Side-chain swaps in a nanobody directed at a DUF2623 family protein

The target was a DUF2623 family protein from Burkholderiaceae.

Target sequence: MTQRTNMATTLFEVGFQAGLDADEAPDAFDMSRYKQHYVLGFVVGRSIVESGQRASRMAGAAMAGELGARYSLPLDLLLVELEFSLEQKEKVRSSYEKITEGAKNG

Starting nanobody, numbered sequentially along the chain: QVQLVESGGGLVQAGGSLRLSCAASGSNFSDLAMGWYRQAPGKQRDFLAVIQNDGSRFYADSVKGRFTISRDNAKNTAYLQMNSLKVEDTAVYYCAAYEFRGRTQQYWGQGTQVTVSS

Predicted complex (target, then binder):
């Protein structure tokens, strides 16, 4: 066992910083080469940026749901790992489901 | 532009508790996201927790269940409540702020030492 502890937390941290720094979200193909903990970190970082750049308290939750779906993160992972309010969790779910069901009412 | 001052560090016995404070100035605090990091000697700086301006919170797995981030917008202050402290929690703890005017800007405090003795 190496002295490097908690490698999954390290991937989350790298993804989190990348999400904070990115100008735009990568497409799902580009993101598919990263481990789940990195992708989760990235989504959290983008959620923070979106919440800070919009005057809406639901903007971060909407972004988390949208990107989680696009990057194939399980919805239950998003809802367990991210400490949102109940109202925000519903926004995560609805935004996630909009992506997985497609834009049928366009 | 944003200035951050940490306080509350010190010496504490393993199993004990400590609350860190981070006072912010130079921007509208309610618009900031606030985070905590730590750096032990010879190691890279580790993310611990963040609280968004919308109140949502995220924690590193290593501290989940033991540490709680919070904020008091009336006092322009973020907090890190640390419970069940372990010797491996010994580090300099840094407050961070994220400001979203244009590109995201990160600001850092100078750090406060936490030493956990057995």
């Amino acid at each position: 066992m190496t002295q490097r502890t908690n490698m999954a937390t390290t991937l989350f941290e790298v993804g989190f910083q990348a999400g904070l720094d990115a100008d735009e979200a990568p497409d799902a193909f580009d993101m598919s080469r990263y481990k789940q903990h990195y992708v989760l970190g990235f989504v959290v970082g983008r959620s923070i940026v979106e919440s800070g750049q919009r005057a809406s308290r639901m903007a971060g939750a909407a972004m988390a749901g949208e990107l989680g779906a696009r990057y194939s993160l399980p919805l239950d992972l998003l809802l367990v790992e991210l400490e949102f309010s109940l109202e925000q969790k519903e926004k995560v779910r609805s935004s996630y489901e909009k992506i997985t069901e497609g834009a049928k009412n366009g | 532009q944003v200035q951050l001052v940490e306080s509350g560090g010190g010496l504490v016995q393993a199993g004990g508790s400590l609350r860190l404070s981070c006072a912010a100035s130079g921007s509208n605090f309610s618009d900031l996201a606030m985070g905590w990091y730590r750096q032990a000697p010879g190691k890279q700086r580790d993310f611990l927790a963040v609280i968004q301006n919308d109140g949502s919170r995220f924690y590193a797995d290593s501290v989940k269940g033991r540490f709680t981030i919070s904020r008091d917008n009336a006092k322009n202050t973020a907090y890190l409540q640390m419970n069940s402290l372990k010797v491996e929690d010994t580090a300099v703890y840094y407050c961070a702020a994220y400001e979203f005017r244009g590109r995201t800007q990160q600001y850092w405090g100078q750090g406060t030492q936490v030493t956990v003795s057995s």

All structures and binding effects described here were computed, and however plausible, none was measured.

1. When it came to Arg57His in the binder's CDR2, predicted binding got worse than that of the reference, the best design so far and at this point the starting nanobody. Arg57 had held target Glu83 through a salt bridge and a hydrogen bond between backbones. The candidate could not be placed reliably on the target, but histidine, shorter and mostly uncharged, was probably a poor partner for the carboxylate.

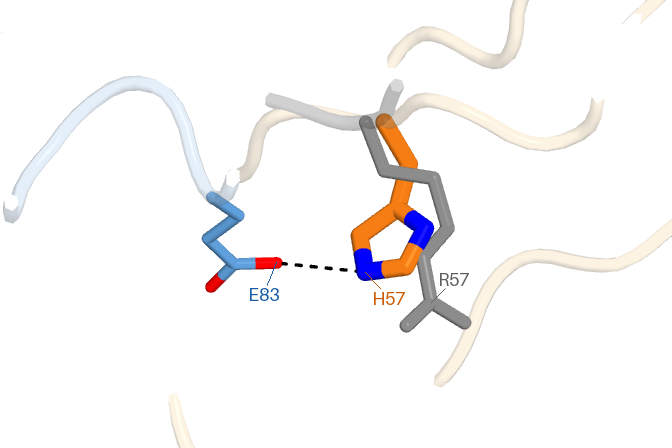
Arg57His beside target Glu83, with the old side chain in gray, the new one in orange and the target in blue. These views use one predicted model apiece and draw its polar contacts as dashes; only those that persist from model to model count as bonds in the text.

2. Phe58Met, also in CDR2, was considered next. Relative to the reference, predicted affinity was sharply lowered. Phe58 had rested against target Val44 and Leu82, whereas the methionine candidate yielded no dependable model of the complex. Methionine kept the hydrophobic character, so the loss suggested a need for the shape or rigidity of the ring.

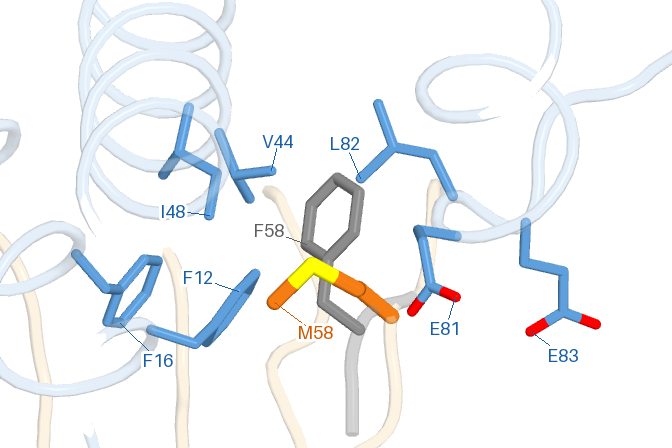
Phe58Met among target Phe12, Phe16, Val44, Ile48 and Leu82.

3. Predicted binding by the Phe100Leu variant trailed that of the reference by a wide margin. From CDR3, Phe100 had covered Ile48, Val49 and Gly52 on a target helix; with leucine, the binding geometry was uncertain. A glycine leaves a shallow hollow on a helix face, which a broad ring may have filled better.

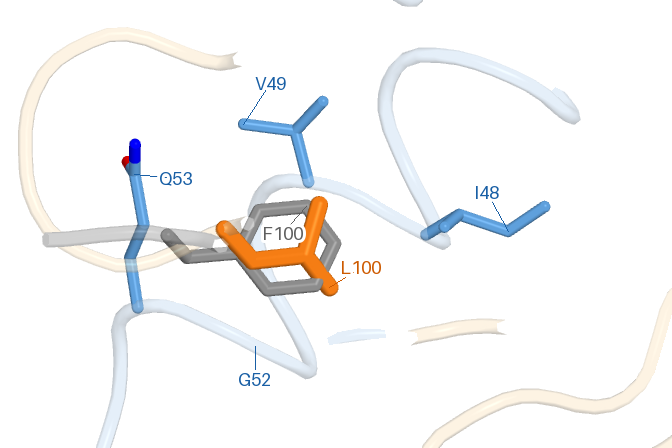
Phe100Leu facing target Ile48, Val49, Gly52 and Gln53.

4. After Gln52Leu in CDR2, the binder was expected to bind much more loosely. Gln52 had formed a hydrogen bond with target Ser47 and lain against Ile48. No trustworthy arrangement emerged for the candidate, leaving the cause open, although leucine's branched, nonpolar bulk may have fitted badly so close to the helix.

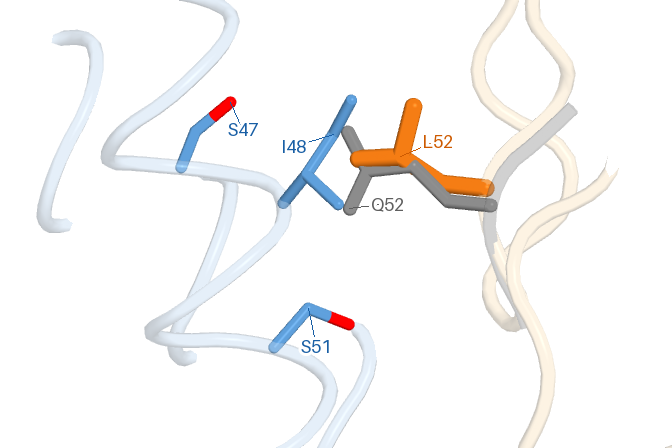
Gln52Leu near target Ser47, Ile48 and Ser51.

5. As for Phe58Tyr, predicted binding stayed about where it was, and the reference kept its phenylalanine. The old ring had touched target Val44 and Leu82, while the new one met Phe12, Glu81 and Leu82. Set beside the methionine result, this suggested that the aromatic ring was the useful feature and that an added hydroxyl was merely tolerated.

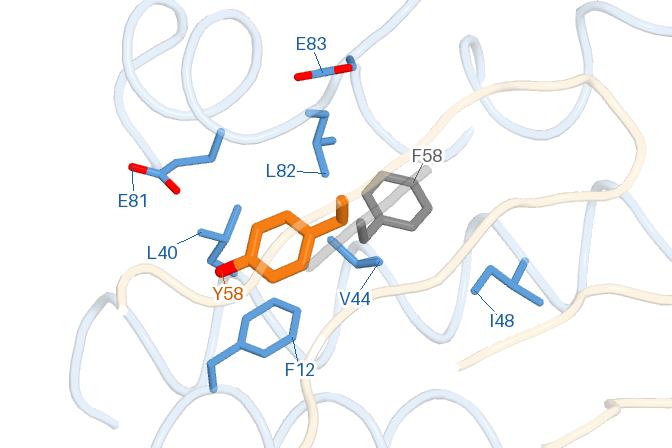
Phe58Tyr with target Phe12, Leu40, Val44, Glu81 and Leu82.

6. The next case was Phe58Leu. Relative to the reference, computed affinity was lowered. Leucine still reached target Val44 and Leu82, but binder Val50 lost its contact with target Phe16, and binder Asn53 its hydrogen bond to target Ser51. The smaller side chain apparently kept its own partners at a cost to the fit elsewhere.

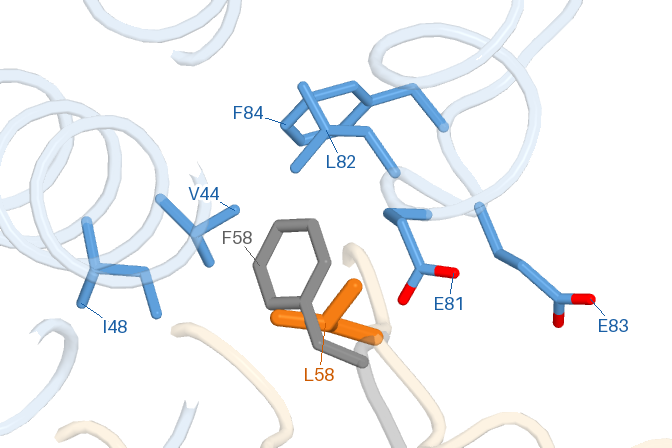
Phe58Leu beside target Val44, Ile48, Leu82 and Phe84.

7. Predicted binding by the Tyr59Arg variant surpassed that of the reference, and this CDR2 swap was carried forward. Tyrosine had simply leaned on Glu83, in a target loop, whereas arginine formed a salt bridge with it. The binder's neighbouring Arg57 also gained packing against that glutamate. Additional positive charge facing an acidic loop was the likely source of the gain.

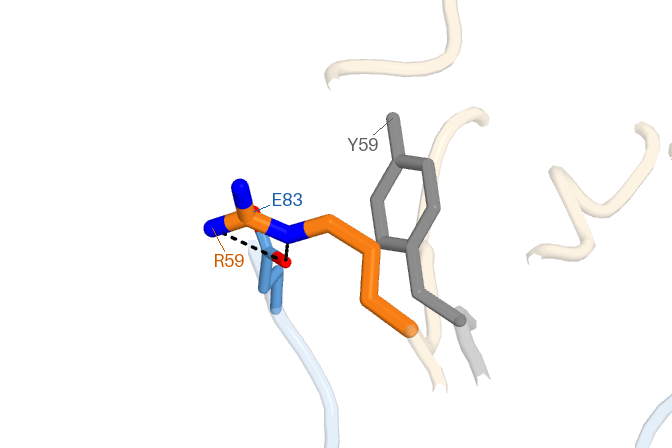
Tyr59Arg next to target Glu83.

8. After Ser56Gly in CDR2, the binder was expected to bind tighter, and Ser56Gly+Tyr59Arg became the reference. Serine had sat against target Phe84, while glycine only grazed Glu83, Phe84 and Gln88. However, binder Gln52 now reached target Phe84, and binder Asp54 gained a hydrogen bond to target Ser51. Glycine's small size and backbone freedom may have let the loop settle more favorably.

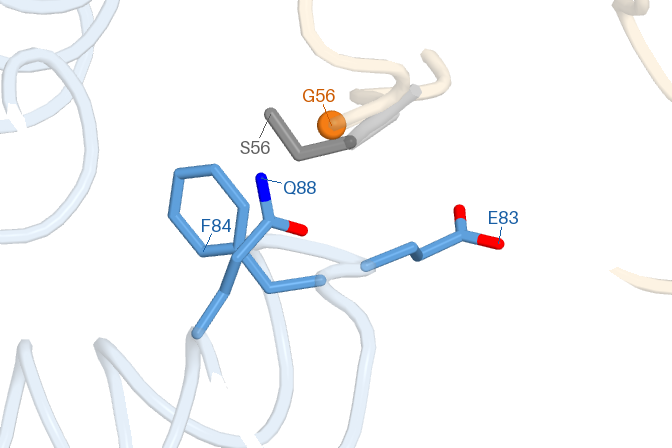
Ser56Gly near target Glu83, Phe84 and Gln88.

9. When it came to Phe58Leu on this new background, predicted binding got much worse. In the reference, Phe58 now lay among target Phe12, Leu40, Val44 and Glu81. Leucine met Val44 and Leu82, and the binder moved on the target. Binder Val50 left target Phe16, while binder Gln52 exchanged its contacts with target Ser47 and Phe84 for a hydrogen bond to Ser51. The ring seemed to help set the binder's orientation.

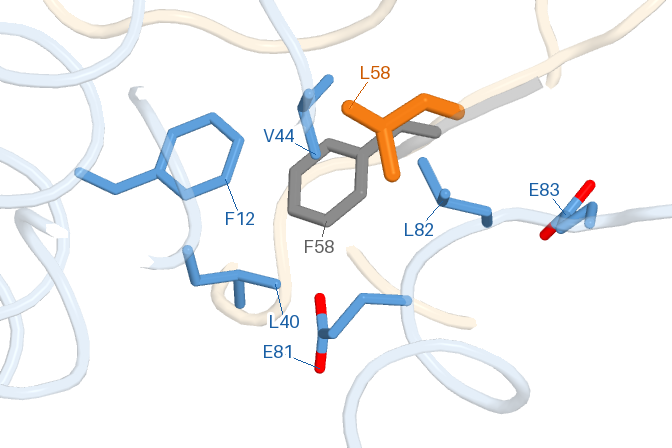
Phe58Leu among target Phe12, Leu40, Val44, Glu81 and Leu82.

10. Gly55Asp, in CDR2, came under consideration next. Relative to the reference, predicted affinity was neither clearly raised nor lowered, and the swap was not kept. Glycine and aspartate alike made only glancing contact with target Glu83. The position was probably too peripheral for the added negative charge to matter much.

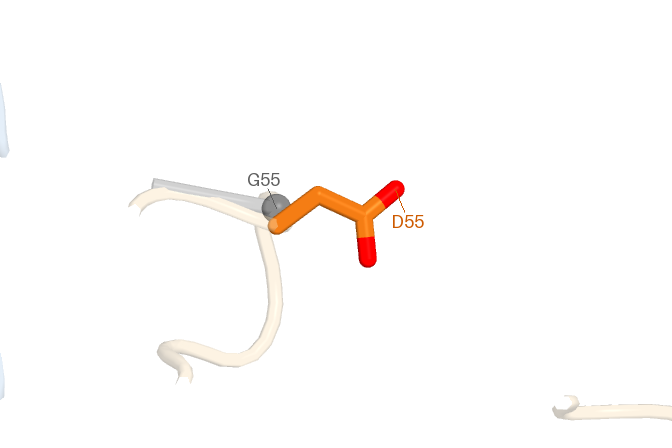
Gly55Asp, with no target residue near enough to be drawn.

11. Modelled binding by the Val50Ile variant fell behind that of the reference. At this CDR2 position, both side chains lay against target Phe16 and Ile48, so the contacts did not explain the loss. One possibility was that valine already filled the available space and the extra carbon crowded it.

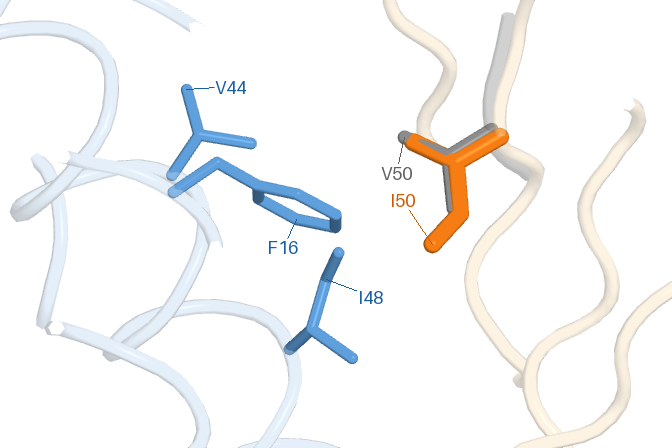
Val50Ile facing target Phe16, Val44 and Ile48.

12. After Ala33Gln in CDR1, the binder was predicted to hold the target more loosely. Alanine had scarcely reached target Ile48, and glutamine packed against it. Binder Asp54 also gained a hydrogen bond to target Gln88, and binder Phe100 a contact with target Gln53. Yet target Ser51 lost its packing and backbone hydrogen bond with binder Asn53, along with its bond to Asp54. Disturbing that polar network seemingly outweighed the gains.

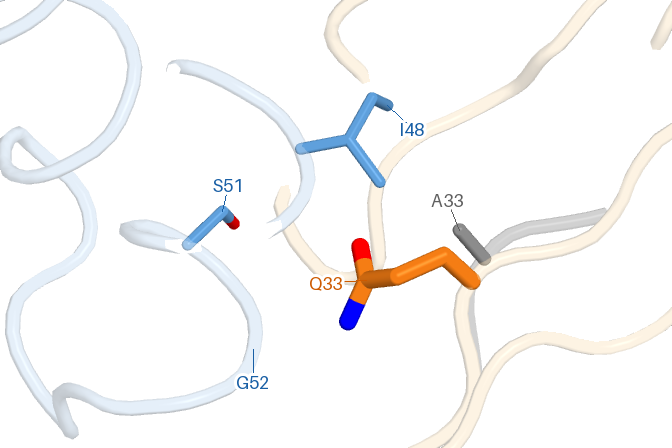
Ala33Gln near target Ile48, Ser51 and Gly52.

13. As for Asn53Gly in CDR2, computed binding got worse. Asparagine had nestled against target Ser51 and hydrogen-bonded to its side chain and backbone, whereas glycine made no lasting contact. Binder Asp54 also lost its bond to Ser51 and traded a backbone hydrogen bond to target Gln88 for one from its side chain. This again pointed to the value of the network around Ser51.

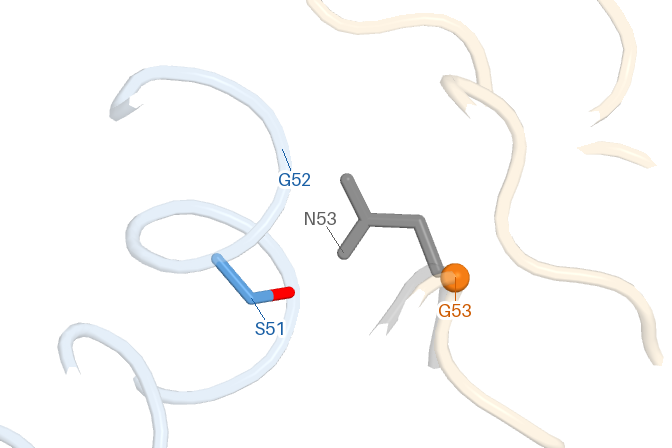
Asn53Gly beside target Ser51 and Gly52.

14. The next swap to consider was Val50Tyr. Relative to the reference, predicted affinity was greatly lowered. Valine had fitted against target Phe16 and Ile48, but the tyrosine candidate had no convincing placement. Together with the isoleucine result, this suggested a tight space in which greater bulk brought a greater penalty.

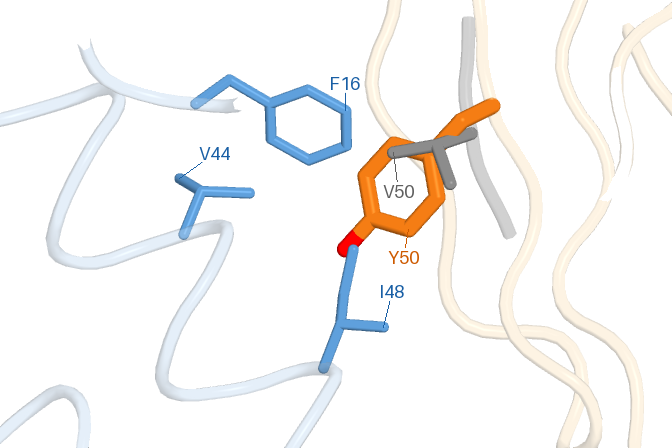
Val50Tyr with target Phe16, Val44 and Ile48.

15. Predicted binding by the Phe58Ile variant lagged far behind that of the reference. The ring's contacts with target Phe12, Leu40, Val44 and Glu81 gave way to contacts with Val44, Ile48, Leu82 and Phe84, and the binder was repositioned. Its framework residues Tyr37 and Arg45 met target Glu13, and its Gln44 met target Thr10. Meanwhile its Phe47 lost packing with Glu13, and its Gln52 and Asn53 lost hydrogen bonds to target Ser47 and the Ser51 backbone, respectively. Like leucine, isoleucine appeared unable to stand in for a flat ring.

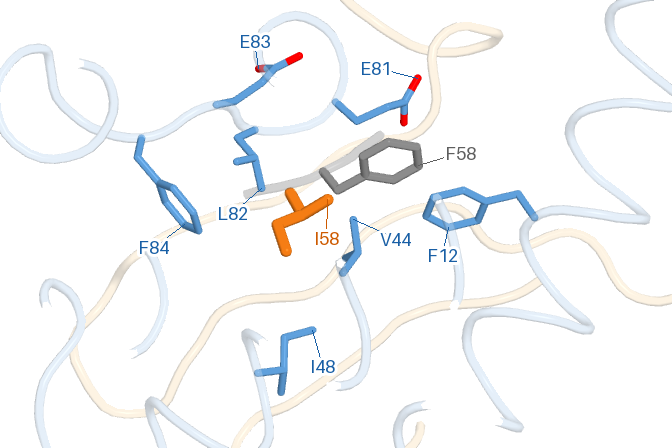
Phe58Ile among target Phe12, Val44, Ile48, Leu82 and Phe84.

16. After Tyr98Phe in CDR3, the binder was expected to bind much as before, and the reference retained tyrosine. Either ring lay against target Phe16 and Leu20. The hydroxyl therefore seemed to add little at this hydrophobic patch.

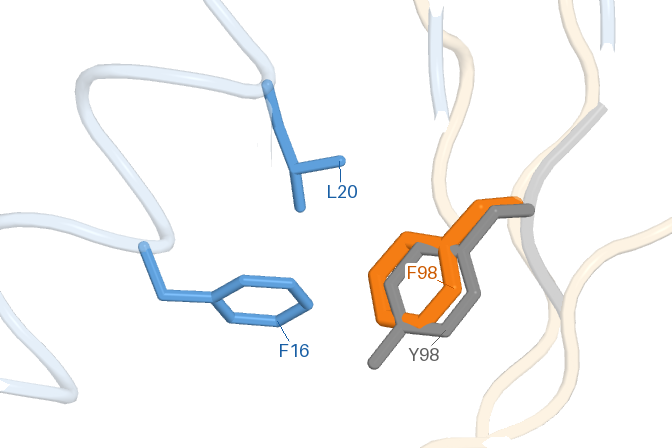
Tyr98Phe beside target Phe16 and Leu20.

17. When it came to Asn53Tyr, predicted binding got worse. Tyrosine still touched target Ser51 but made none of asparagine's hydrogen bonds, and binder Phe100 lost target Ile48 while gaining Gln53. With both glycine and tyrosine faring poorly, the position appeared to call for a compact hydrogen-bonding group.

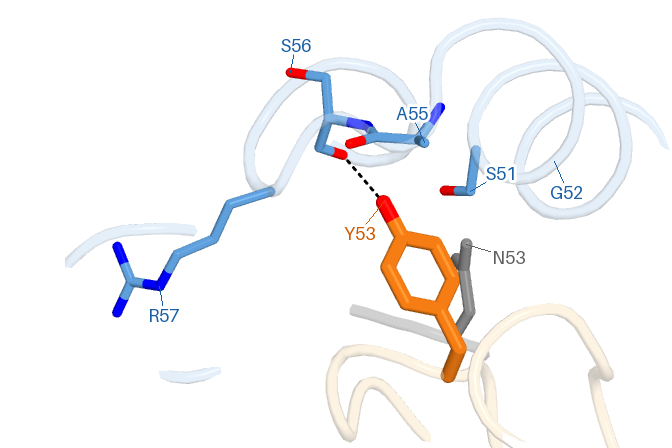
Asn53Tyr near target Ser51, Gly52, Ala55, Ser56 and Arg57.

18. Phe100Leu was considered again, now on the Ser56Gly+Tyr59Arg background. Relative to the reference, modelled affinity was lowered. Leucine kept the ring's contacts with target Ile48 and Gly52 but missed Val49. Elsewhere, binder Phe47 parted from target Phe16, and binder Asp54 lost its hydrogen bond to target Ser51. Leucine probably covered too little of the helix face.

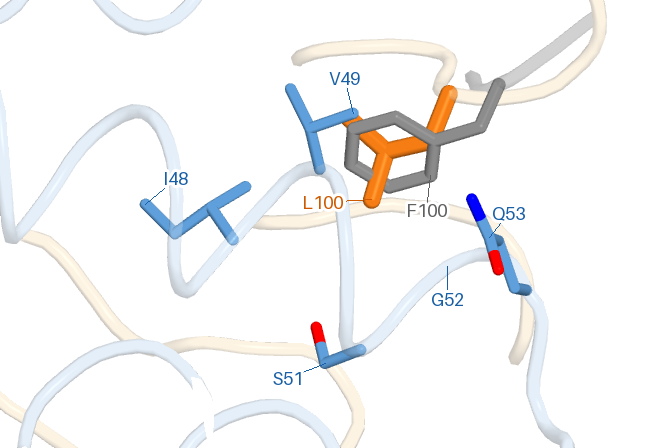
Phe100Leu with target Ile48, Val49, Ser51, Gly52 and Gln53.

19. After Gln52Ala, the binder was predicted to bind tighter, and the candidate became the reference. Glutamine had hydrogen-bonded to target Ser47 and pressed against Ile48 and Phe84, whereas alanine only brushed Ile48. The contacts alone thus did not account for the gain. Given the earlier loss with leucine, a small side chain may have relieved crowding, and it may also have avoided the cost of burying a flexible amide.

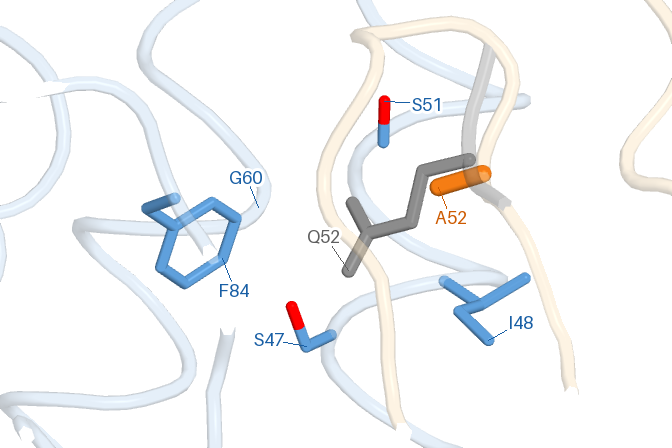
Gln52Ala among target Ser47, Ile48, Ser51, Gly60 and Phe84.

The best design overall was Gln52Ala+Ser56Gly+Tyr59Arg, with every retained swap in CDR2. Its predicted binding was far better than that of the starting nanobody, and its interface was modelled with confidence.

Final sequence: QVQLVESGGGLVQAGGSLRLSCAASGSNFSDLAMGWYRQAPGKQRDFLAVIANDGGRFRADSVKGRFTISRDNAKNTAYLQMNSLKVEDTAVYYCAAYEFRGRTQQYWGQGTQVTVSS

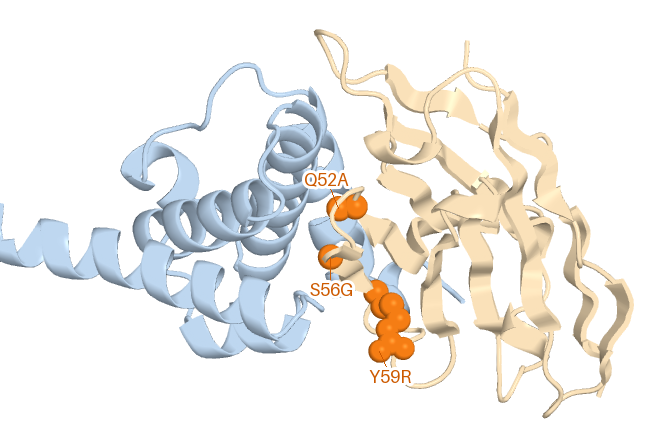
The whole final complex, with the target in pale blue, the binder in pale orange and the changes Gln52Ala+Ser56Gly+Tyr59Arg as orange spheres.

Against this target, the predictions favored aromatic rings over the hydrophobic faces of the helices. Binder position 58, among target Phe12, Leu40, Val44 and Glu81, accepted phenylalanine or tyrosine, as did position 98 against target Phe16 and Leu20. Position 100 did better with phenylalanine than leucine over target Ile48, Val49 and Gly52. The binder's framework Phe47 also covered target Phe12, Glu13 and Phe16, although it was never varied.

The favored polar contacts were binder Arg57 and Arg59 paired with target Glu83, and binder Asn53 hydrogen-bonded to target Ser51. Further support, untested by any swap, came from binder Asp54 at target Ser51 and Gln88, and from a salt bridge between binder Lys64 and target Glu81. Between these anchors, the predictions preferred small binder residues: valine at 50, alanine at 52 and glycine at 56.

The predictions argued against nonaromatic replacements at binder positions 58 and 100, bulkier side chains at 33, 50 and 52, histidine in place of Arg57, and loss of the amide at 53. They favored a binder that kept its rings, charges and bonds to target Ser51 in place, even where a neighbouring residue gave up contacts of its own.